Interviewer: The target is a carboxymuconolactone decarboxylase family protein from Nonomuraea, possibly one domain of it: MTEMHFADLWSRDSLSFRDRRLLLLGLFVGQGGLDEEIAVQLDAALRAGELSVEEARELVAFLTHYAGWARGARLNAQLENLVDGLSQG
The starting binder is a nanobody, numbered straight along its chain: QVQLQESGGGLVQAGGSLRVSCAASGRLSSRYVVAWFRQAPGKEREFLAAMLNEGVTVYGDSVRGRFTISRDYAKNSVDLQLDGLRPEDTAVYYCAAGVVVPSSDNPGDYDYWGQGTQVTVSS

This is the structural model for those sequences.
């Protein structure tokens, strides 16, 4: 299992947690078929305050221009589902 | 569920402008992709514009540079500004919305549709 090494990697301070989240989200959206991995990273970023909802919507727009409409529409649906869940508690 | 109603159609001279509007009865939150299509008599429904969110808009080739889609979350509306109108723009204009919209230009991917508003452009 590489989870123990990932915990050590995430403790380094050259890149922030937010930076690392953005990198992973870009990678996963670009690869495609990683909806569960994307949801985990989005949920963590929103709950930890690393991304605001406004910033996350900007991320959707940004990645759609690079990954294409279909992947962007999927990412938007995932984000807005999480946002609805936050407003309901 | 969302019910959509277009307005703002009418008769306009070639070269003119018109703004069609789509009012929604249910909340069009950020989760909705919104779009406009048109259909002239005897033709298939043609894609005009879609908005995923304010940072992502796409336009059909025939209308790029002339039409502008916008939405107002507070007014719960979706608008299409029609500039440089030509007689071939004469059609019924429809707004549409959906949550999971894999293709911006596929009418089958949109779940909610208005009844349409007629735009007629005279020469």
């Amino acid at each position: 299992m590489t989870e123990m090494h990932f915990a050590d990697l995430w403790s380094r301070d050259s890149l922030s947690f937010r930076d690392r989240r953005l990198l992973l989200l870009g990678l996963f959206v670009g690869q495609g078929g990683l909806d569960e991995e994307i949801a985990v990273q989005l949920d963590a970023a929103l709950r930890a305050g690393e991304l605001s909802v406004e910033e996350a919507r900007e991320l959707v727009a940004f990645l759609t221009h690079y990954a294409g409409w279909a992947r962007g529409a999927r990412l938007n649906a995932q984000l807005e589902n999480l946002v609805d869940g936050l407003s309901q508690g | 569920q969302v019910q959509l109603q277009e307005s703002g159609g009418g008769l306009v001279q070639a070269g003119g402008s018109l703004r069609v509007s789509c009012a929604a009865s249910g909340r069009l939150s950020s989760r909705y992709v919104v779009a406009w299509f048109r259909q002239a008599p005897g033709k298939e429904r043609e894609f005009l514009a879609a908005m995923l969110n304010e940072g992502v808009t796409v336009y059909g080739d025939s209308v790029r540079g002339r039409f502008t889609i916008s939405r107002d979350y507070a007014k719960n509306s979706v608008d299409l500004q029609l500039d440089g109108l030509r007689p071939e723009d004469t059609a019924v204009y429809y707004c549409a919305a959906g949550v999971v919209v894999p293709s911006s230009d596929n009418p089958g991917d949109y779940d909610y549709w208005g009844q349409g508003t007629q735009v007629t452009v005279s020469s």
Structures and outcomes here are all computed, not measured: binding is predicted from how a model scores the interface.

Interviewer: The first variant makes three changes to the start: L28I and R31K in CDR1, and P102R in CDR3. What happens to binding?

Designer: It likely goes down, and by a lot, so the start remains the best design so far. There, Arg31 packs against the target's Glu80, Pro102 lightly touches Trp69 and Ala70, and Leu28 has no steady contact. The model finds no settled pose for the variant, so its contacts can't explain the drop. All three changes are mild or at the edge, and none can be singled out.

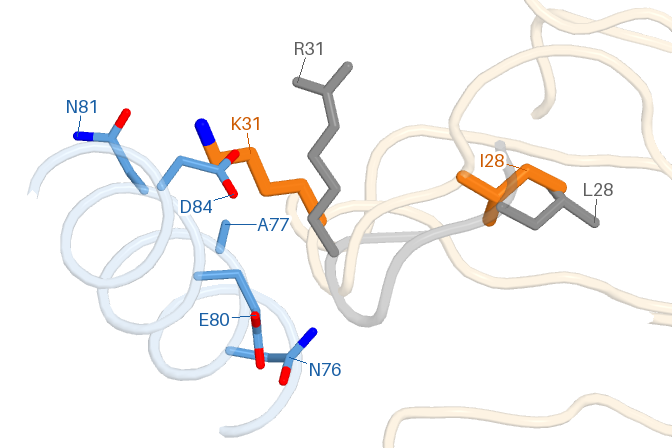
L28I and R31K near the target's Asn76, Ala77, Glu80, Asn81 and Asp84, with the variant laid onto the earlier pose; old side chains are gray, new ones orange, target residues blue. The close-ups each come from a single predicted structure, whose polar contacts are dashed; only those that persist from model to model count as bonds in the text.

Interviewer: Next, V33T in CDR1 with V99L and S104P in CDR3. How does this variant stack up against the best design so far on binding?

Designer: Far behind it, by the model's estimate, so the start stays in place. Val33 and Ser104 both pack on the target's Trp69, while Val99 grazes Ala77. The new pose is too uncertain to read. One possible reason is that Thr33 puts a polar group against a greasy aromatic ring, but the other two changes are equally open to blame.

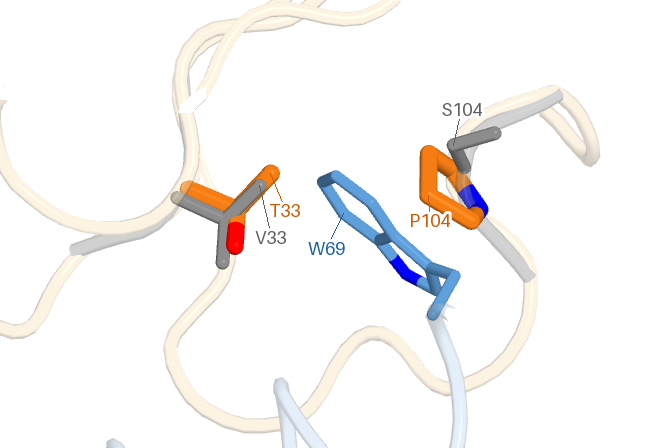
V33T and S104P beside the target's Trp69, with the variant laid onto the earlier pose.

Interviewer: Now three neighbours in CDR3: V101I, P102N and S103T. What's the binding outcome?

Designer: A large predicted reduction, and the start is kept. Val101 makes a backbone hydrogen bond to the target's Trp69, and Pro102 and Ser103 brush the same residue. No reliable pose comes back. Ile101 and Thr103 are both bulkier than what they replace, which may crowd this stretch, though that is only an inference.

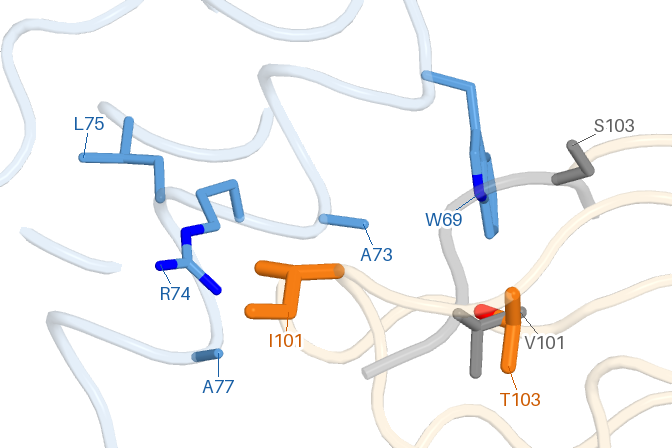
V101I and S103T near the target's Trp69, Ala73, Arg74, Leu75 and Ala77, with the variant laid onto the earlier pose.

Interviewer: R31K and P102R come up again, this time with V58N in CDR2 and without L28I. Categorise it: affinity-enhancing, affinity-reducing or affinity-neutral?

Designer: Affinity-enhancing, the model predicts, so Lys31, Asn58 and Arg102 are carried forward. Lys31 packs on the target's Ala77 where Arg31 packed on Glu80, and Arg102 now packs on Ala70. Ser29 gains a hydrogen bond to Asp84. There are costs: Asn58 only grazes Trp69, where Val58 packed on it, Leu52 loses Thr64, and Val101 loses its backbone bond to Trp69. The added positive charge at 102 may suit a target surface with several acids, but the three changes aren't separated.

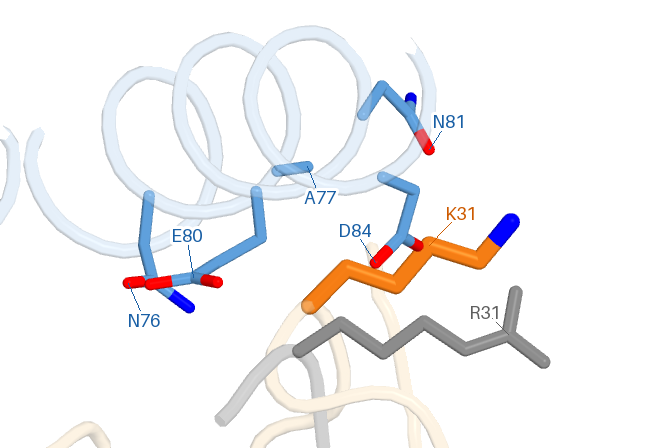
R31K near the target's Asn76, Ala77, Glu80, Asn81 and Asp84.

Interviewer: G55Y in CDR2 comes next, together with S104P. For binding to the target, is this an upgrade or a downgrade?

Designer: A downgrade, as predicted, so neither change is kept. Gly55 only grazes the target's Ala61 and His65. Tyr55 does far more, with hydrogen bonds to Glu54 and Glu58 and packing on Arg57 and Ala61. Pro104 still packs on Trp69. But the binder's own Glu54 now sits close to the target's Glu54, and like charges repel, which may offset the gains. Ser29 also loses its bond to Asp84, and Leu52 its packing on Gly72.

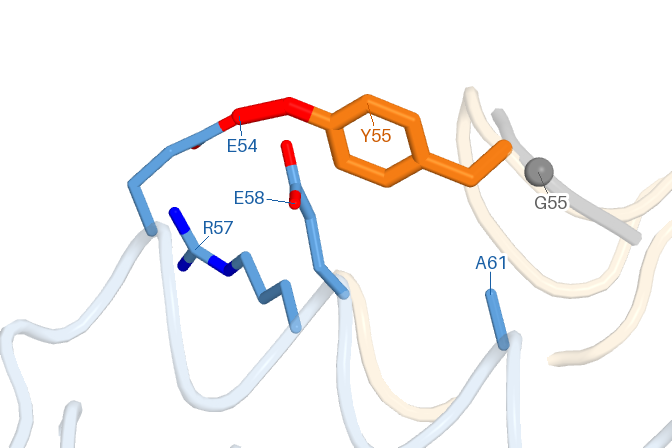
G55Y near the target's Glu54, Arg57, Glu58 and Ala61.

Interviewer: S104P returns with two CDR2 changes, L52I and N58E. What happens to binding?

Designer: It likely goes up, so Ile52, Glu58 and Pro104 join the best design so far. The direct contacts barely move: Ile52 packs on the target's Trp69, Gly72, Ala73 and Asn76 just as Leu52 did, Glu58 still only touches Trp69, and Pro104 still packs on it. Elsewhere, Val33 gains Ala73 and framework Tyr73 gains Arg57, while Ser29 loses its bond to Asp84. Those small gains may help, but the contacts don't fully explain the result.

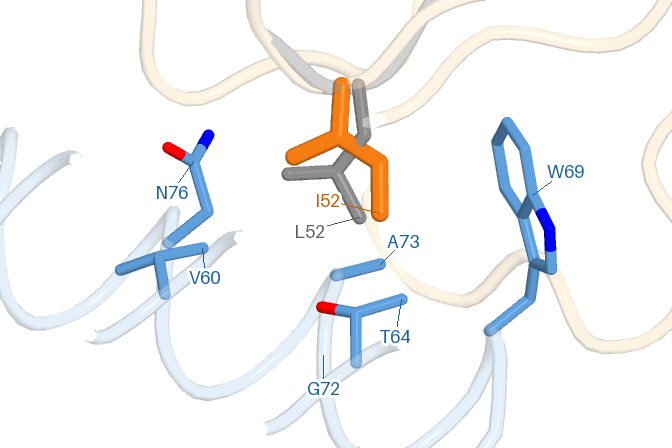
L52I near the target's Val60, Thr64, Trp69, Gly72, Ala73 and Asn76.

Interviewer: Two more in CDR2: N53M and V56Q. How does this variant compare with the best design so far on binding?

Designer: Far behind it, on the prediction, and both changes are dropped. Asn53's side chain hydrogen-bonds to the backbone of the target's Arg57, and Val56 packs on Ala61, Thr64 and Trp69. The variant has no dependable pose. A likely reason is mismatched polarity: Met53 can't replace that hydrogen bond, and Gln56 puts a polar group where a greasy one sat.

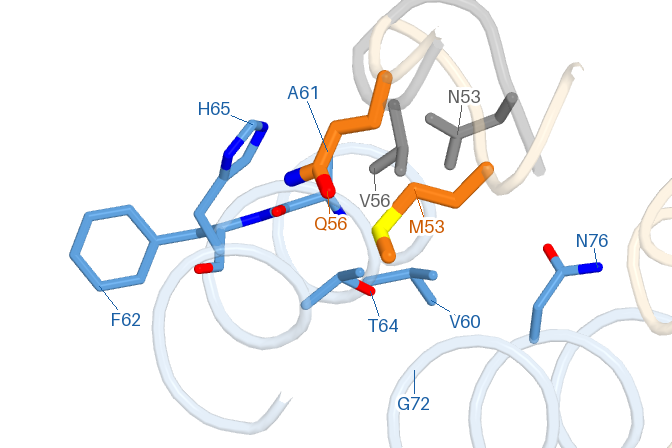
N53M and V56Q near the target's Val60, Ala61, Phe62, Thr64, His65, Gly72 and Asn76, with the variant laid onto the earlier pose.

Interviewer: S29N and K31T in CDR1, plus V101L in CDR3. What's the binding outcome?

Designer: A large reduction, according to the model, so the best design so far is unchanged. Lys31 packs on the target's Ala77 and hydrogen-bonds to Asn81; the shorter, uncharged Thr31 only grazes Ala73, Arg74 and Ala77. Leu101 loses the backbone hydrogen bond that Val101 shares with Ala70. Residue 29 has no steady contact either way. The lost bonds at 31 and 101 probably both matter, in unknown shares.

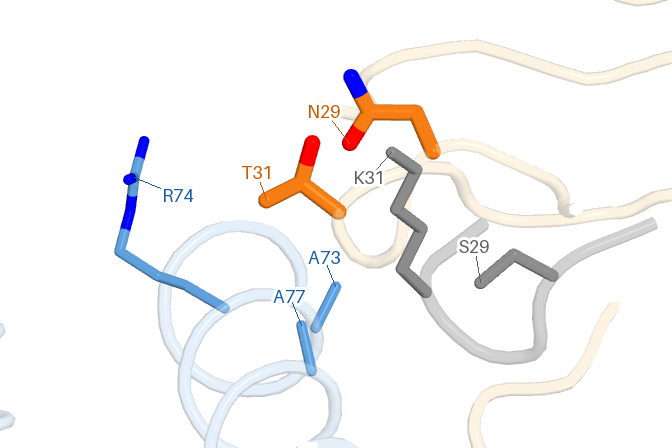
S29N and K31T near the target's Ala73, Arg74 and Ala77, with the old binder laid onto the new pose.

Interviewer: One change in each loop now: R27M in CDR1, G55Q in CDR2 and V99W in CDR3. Enhancing, reducing or neutral for affinity?

Designer: Affinity-reducing, it's predicted, and none of the three is adopted. Arg27 forms a salt bridge with the target's Asp84, which uncharged Met27 can't make. Gln55 loses Gly55's backbone hydrogen bond to His65. Trp99, for all its size, still only grazes Ala73 and Arg74. Lys31 gains packing on Glu80, but Val33 loses Ala73. The lost salt bridge is a plausible cause, not a proven one.

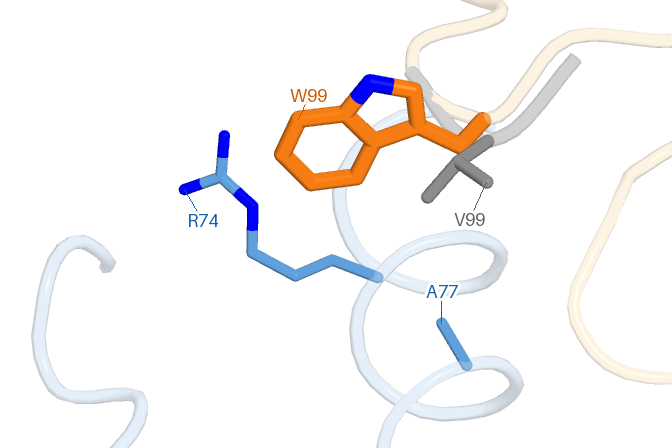
V99W near the target's Arg74 and Ala77.

Interviewer: K31R in CDR1, with V56L and T57I in CDR2. Upgrade or downgrade for binding?

Designer: A predicted downgrade, so Lys31, Val56 and Thr57 stay. On contacts alone that is surprising. Arg31 keeps the hydrogen bond to the target's Asn81 and adds a salt bridge with Asp84, though it gives up Ala77. Leu56 keeps Val56's packing and adds His65. Against that, Ile57 loses a light touch on Trp69, and Tyr73 no longer packs on Arg57. These contacts don't clearly account for the drop.

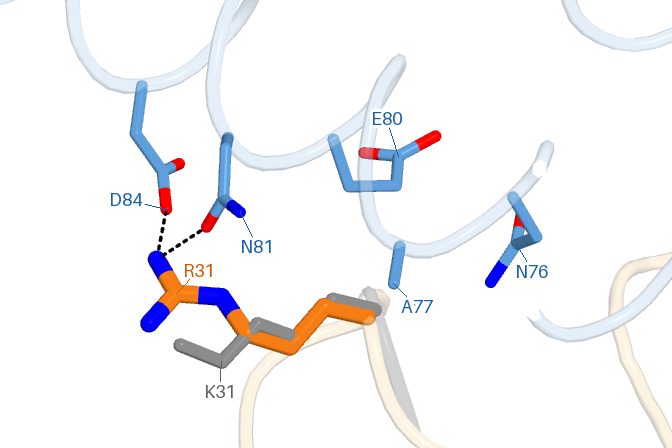
K31R near the target's Asn76, Ala77, Glu80, Asn81 and Asp84.

Interviewer: Two side by side in CDR1: S30L and K31Y. What happens to binding?

Designer: It likely goes down sharply, and the best design so far holds. Ser30 has a backbone hydrogen bond to the target's Asn76, which survives, and a hydrogen bond to Glu80, which greasy Leu30 loses. Tyr31 packs on Glu80 but gives up Ala77 and the bond to Asn81. Swapping polar and charged groups for bulkier ones beside an acid probably hurts, though the two changes can't be separated.

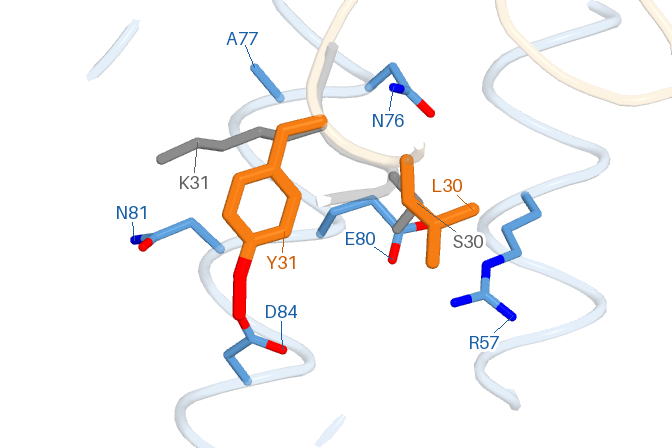
S30L and K31Y near the target's Arg57, Asn76, Ala77, Glu80, Asn81 and Asp84.

Interviewer: Y32K in CDR1, with G55V and T57P in CDR2. How does that stack up against the best design so far?

Designer: Far behind it, as modelled, so all three are left out. Gly55 makes a backbone hydrogen bond to the target's His65, while Tyr32 and Thr57 only touch Asn76 and Trp69. The variant's pose is too unsure to interpret. Proline stiffens a chain and Val55 adds bulk, so the loop may no longer fit, but that is a guess.

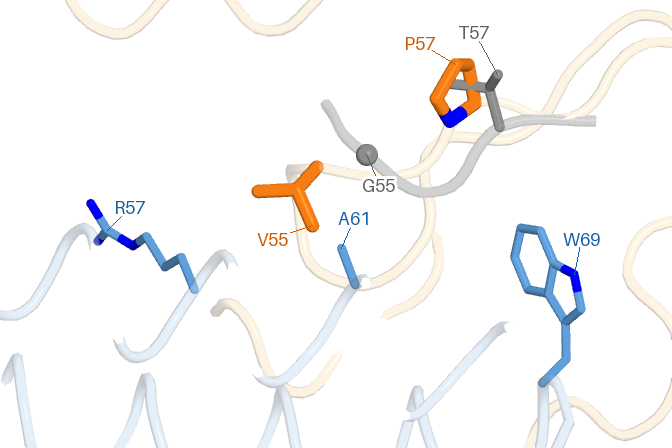
G55V and T57P near the target's Arg57, Ala61 and Trp69, with the variant laid onto the earlier pose.

Interviewer: T57P again, now with I52F in CDR2 and R102E in CDR3. What's the binding outcome?

Designer: A reduction, the model expects, so Ile52, Thr57 and Arg102 remain. Phe52 keeps Ile52's contacts and adds the target's Val60 and Thr64. Glu102 still packs on Ala70, and Pro57 loses its touch on Trp69. Ser30 gains a hydrogen bond to Arg57 and Val101 a backbone one to Trp69. But Arg27's salt bridge with Asp84 goes, as does Val33's packing on Ala73. Losing that charge pairing may outweigh the extra packing.

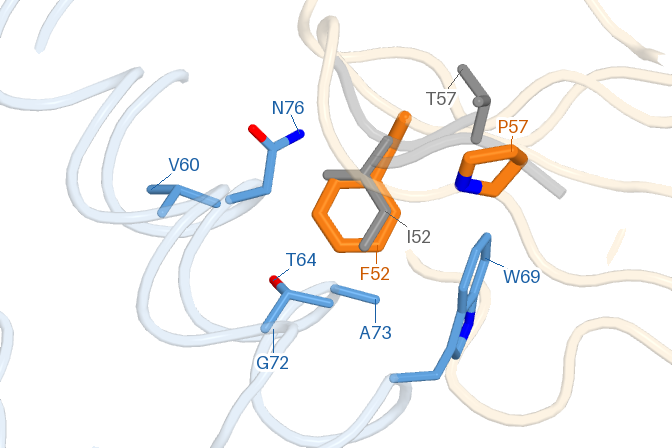
I52F and T57P near the target's Val60, Thr64, Trp69, Gly72, Ala73 and Asn76.

Interviewer: V56L returns in CDR2, paired with V99L in CDR3. Enhancing, reducing or neutral?

Designer: Affinity-reducing, by prediction, and both valines stay. Leu56 again keeps the target's Ala61, Thr64 and Trp69 and adds His65, while Leu99 only grazes Ala73 and Arg74. Elsewhere, Ile52 loses Gly72 and Tyr73 loses Arg57. The larger side chain may push neighbouring contacts out of place, though Leu99 could share the blame.

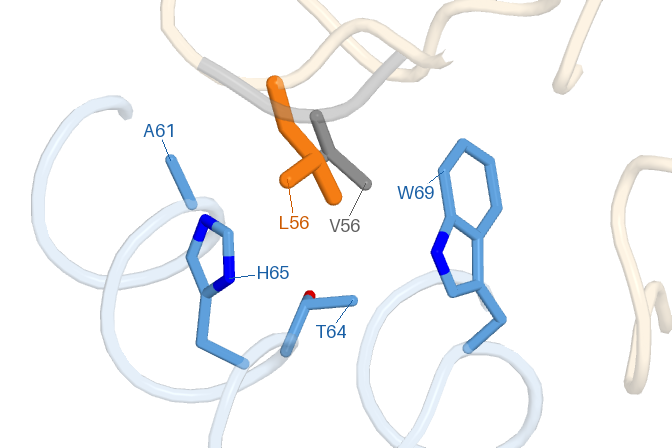
V56L near the target's Ala61, Thr64, His65 and Trp69.

Interviewer: K31N in CDR1, M51W in CDR2 and R102I in CDR3. Is this an upgrade or a downgrade for binding?

Designer: A steep downgrade, on the prediction, so nothing is carried forward. Lys31 and Arg102 pack on the target's Ala77 and Ala70, and Met51 just touches Trp69. The model gives no trustworthy pose. Two positive charges disappear and a bulky ring arrives at 51; any of these could be responsible.

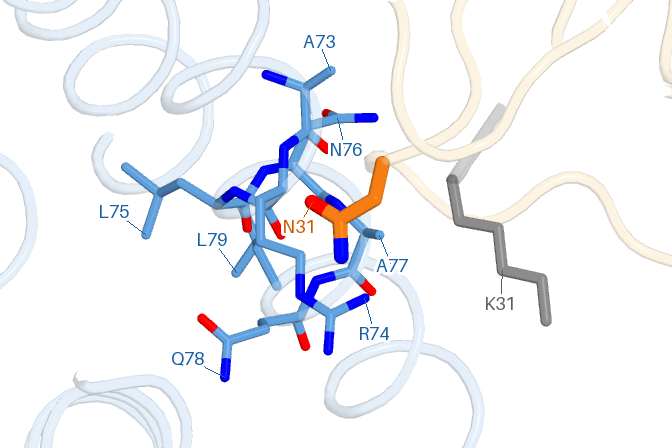
K31N near the target's Ala73, Arg74, Leu75, Asn76, Ala77, Gln78 and Leu79, with the variant laid onto the earlier pose.

Interviewer: S29L in CDR1 and G108D in CDR3. What happens to binding?

Designer: It likely goes up, so Leu29 and Asp108 enter the best design so far. Neither position has a steady target contact, before or after. What changes is Lys31, which now packs on the target's Glu80 and Asn81 and forms a salt bridge with Asp84, giving up Ala77. Arg27 loses its own salt bridge with Asp84. Lys31's fuller engagement with the acids may explain the gain, but the contacts don't show how these two changes bring it about.

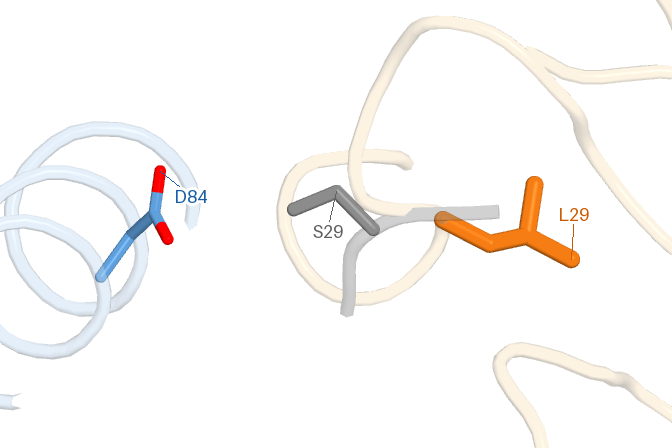
S29L near the target's Asp84.

Interviewer: Y32Q in CDR1, E58D in CDR2 and R102A in CDR3. How does this variant compare with the best design so far?

Designer: Roughly level, the model predicts, so the best design so far stays as it is. Gln32 still just touches the target's Asn76, and Asp58 packs on Trp69 as Glu58 does, with the same charge. Ala102 only grazes Trp69 and Ala70, where Arg102 packed on Ala70. Little of the interface changes, which fits the result, though small effects could be cancelling.

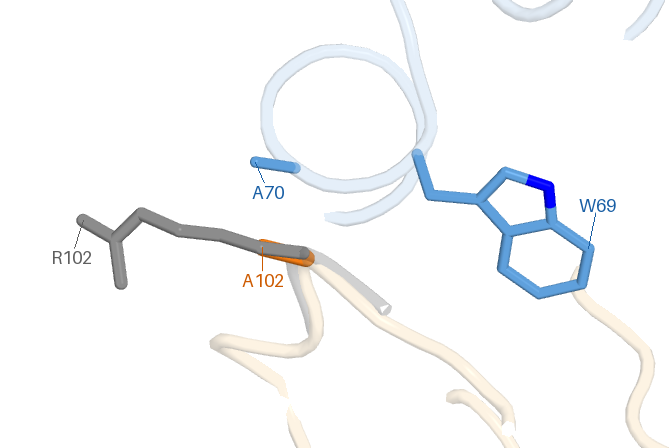
R102A near the target's Trp69 and Ala70.

Interviewer: K31D in CDR1 with M51W in CDR2. What's the binding outcome?

Designer: A large reduction, again a prediction, and both changes are rejected. Lys31 packs on the target's Glu80, Asn81 and Asp84, with a hydrogen bond to Asn81 and a salt bridge to Asp84. Asp31 would put a negative charge beside two acids, so repulsion is a likely reason. But there is no clear pose, and Trp51 may contribute.

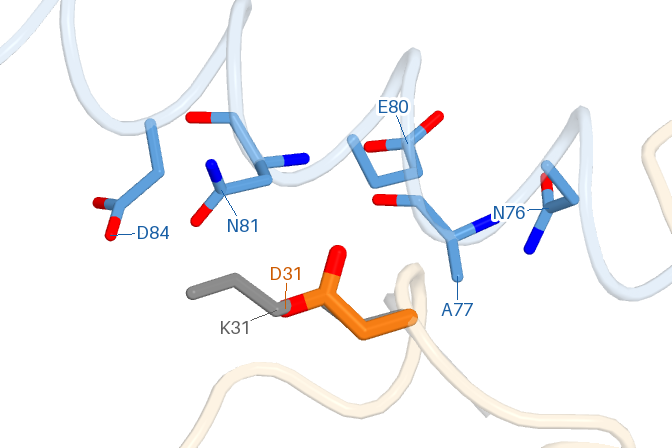
K31D near the target's Asn76, Ala77, Glu80, Asn81 and Asp84, with the variant laid onto the earlier pose.

Interviewer: Which design finishes on top, and what does this target want from a binder?

Designer: The one that took in S29L and G108D, predicted to be far better than the start. It also carries R31K, L52I, V58E, P102R and S104P: QVQLQESGGGLVQAGGSLRVSCAASGRLLSKYVVAWFRQAPGKEREFLAAMINEGVTEYGDSVRGRFTISRDYAKNSVDLQLDGLRPEDTAVYYCAAGVVVRSPDNPDDYDYWGQGTQVTVSS

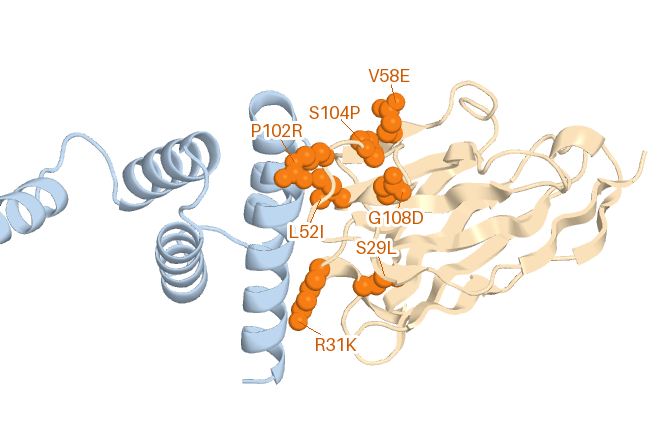
The whole final complex, target pale blue and binder pale orange, with the side chains that differ from the start as orange spheres.

Designer: The predictions favor a positive charge in CDR1 facing the target's Glu80 and Asp84. Lys31 fills that role; Thr, Tyr, Asn, Asp and even Arg there all came in losing variants, though always in company. Ser30 beside it is best left small and polar.

Around the target's Trp69, they favor modest greasy side chains: Val33, Ile52 and Val56. Phe52 and Leu56 reached more of the target, yet their variants fell behind, so extra contact alone is a poor guide. Keep Asn53 for its hydrogen bond to Arg57's backbone, and Gly55 and Thr57 as they are, since every variant that changed them lost. Position 58 accepts either acid, Glu or Asp.

In CDR3, Val101 is worth keeping for its backbone bond to Ala70. Arg102 looks helpful but replaceable, since Ala there came out level. Pro104 sits in both winning and losing variants, so its own effect is unclear. Avoid a negative charge at 31, polar groups at 33 or 56, and Trp at 51, remembering that none of these was tested alone.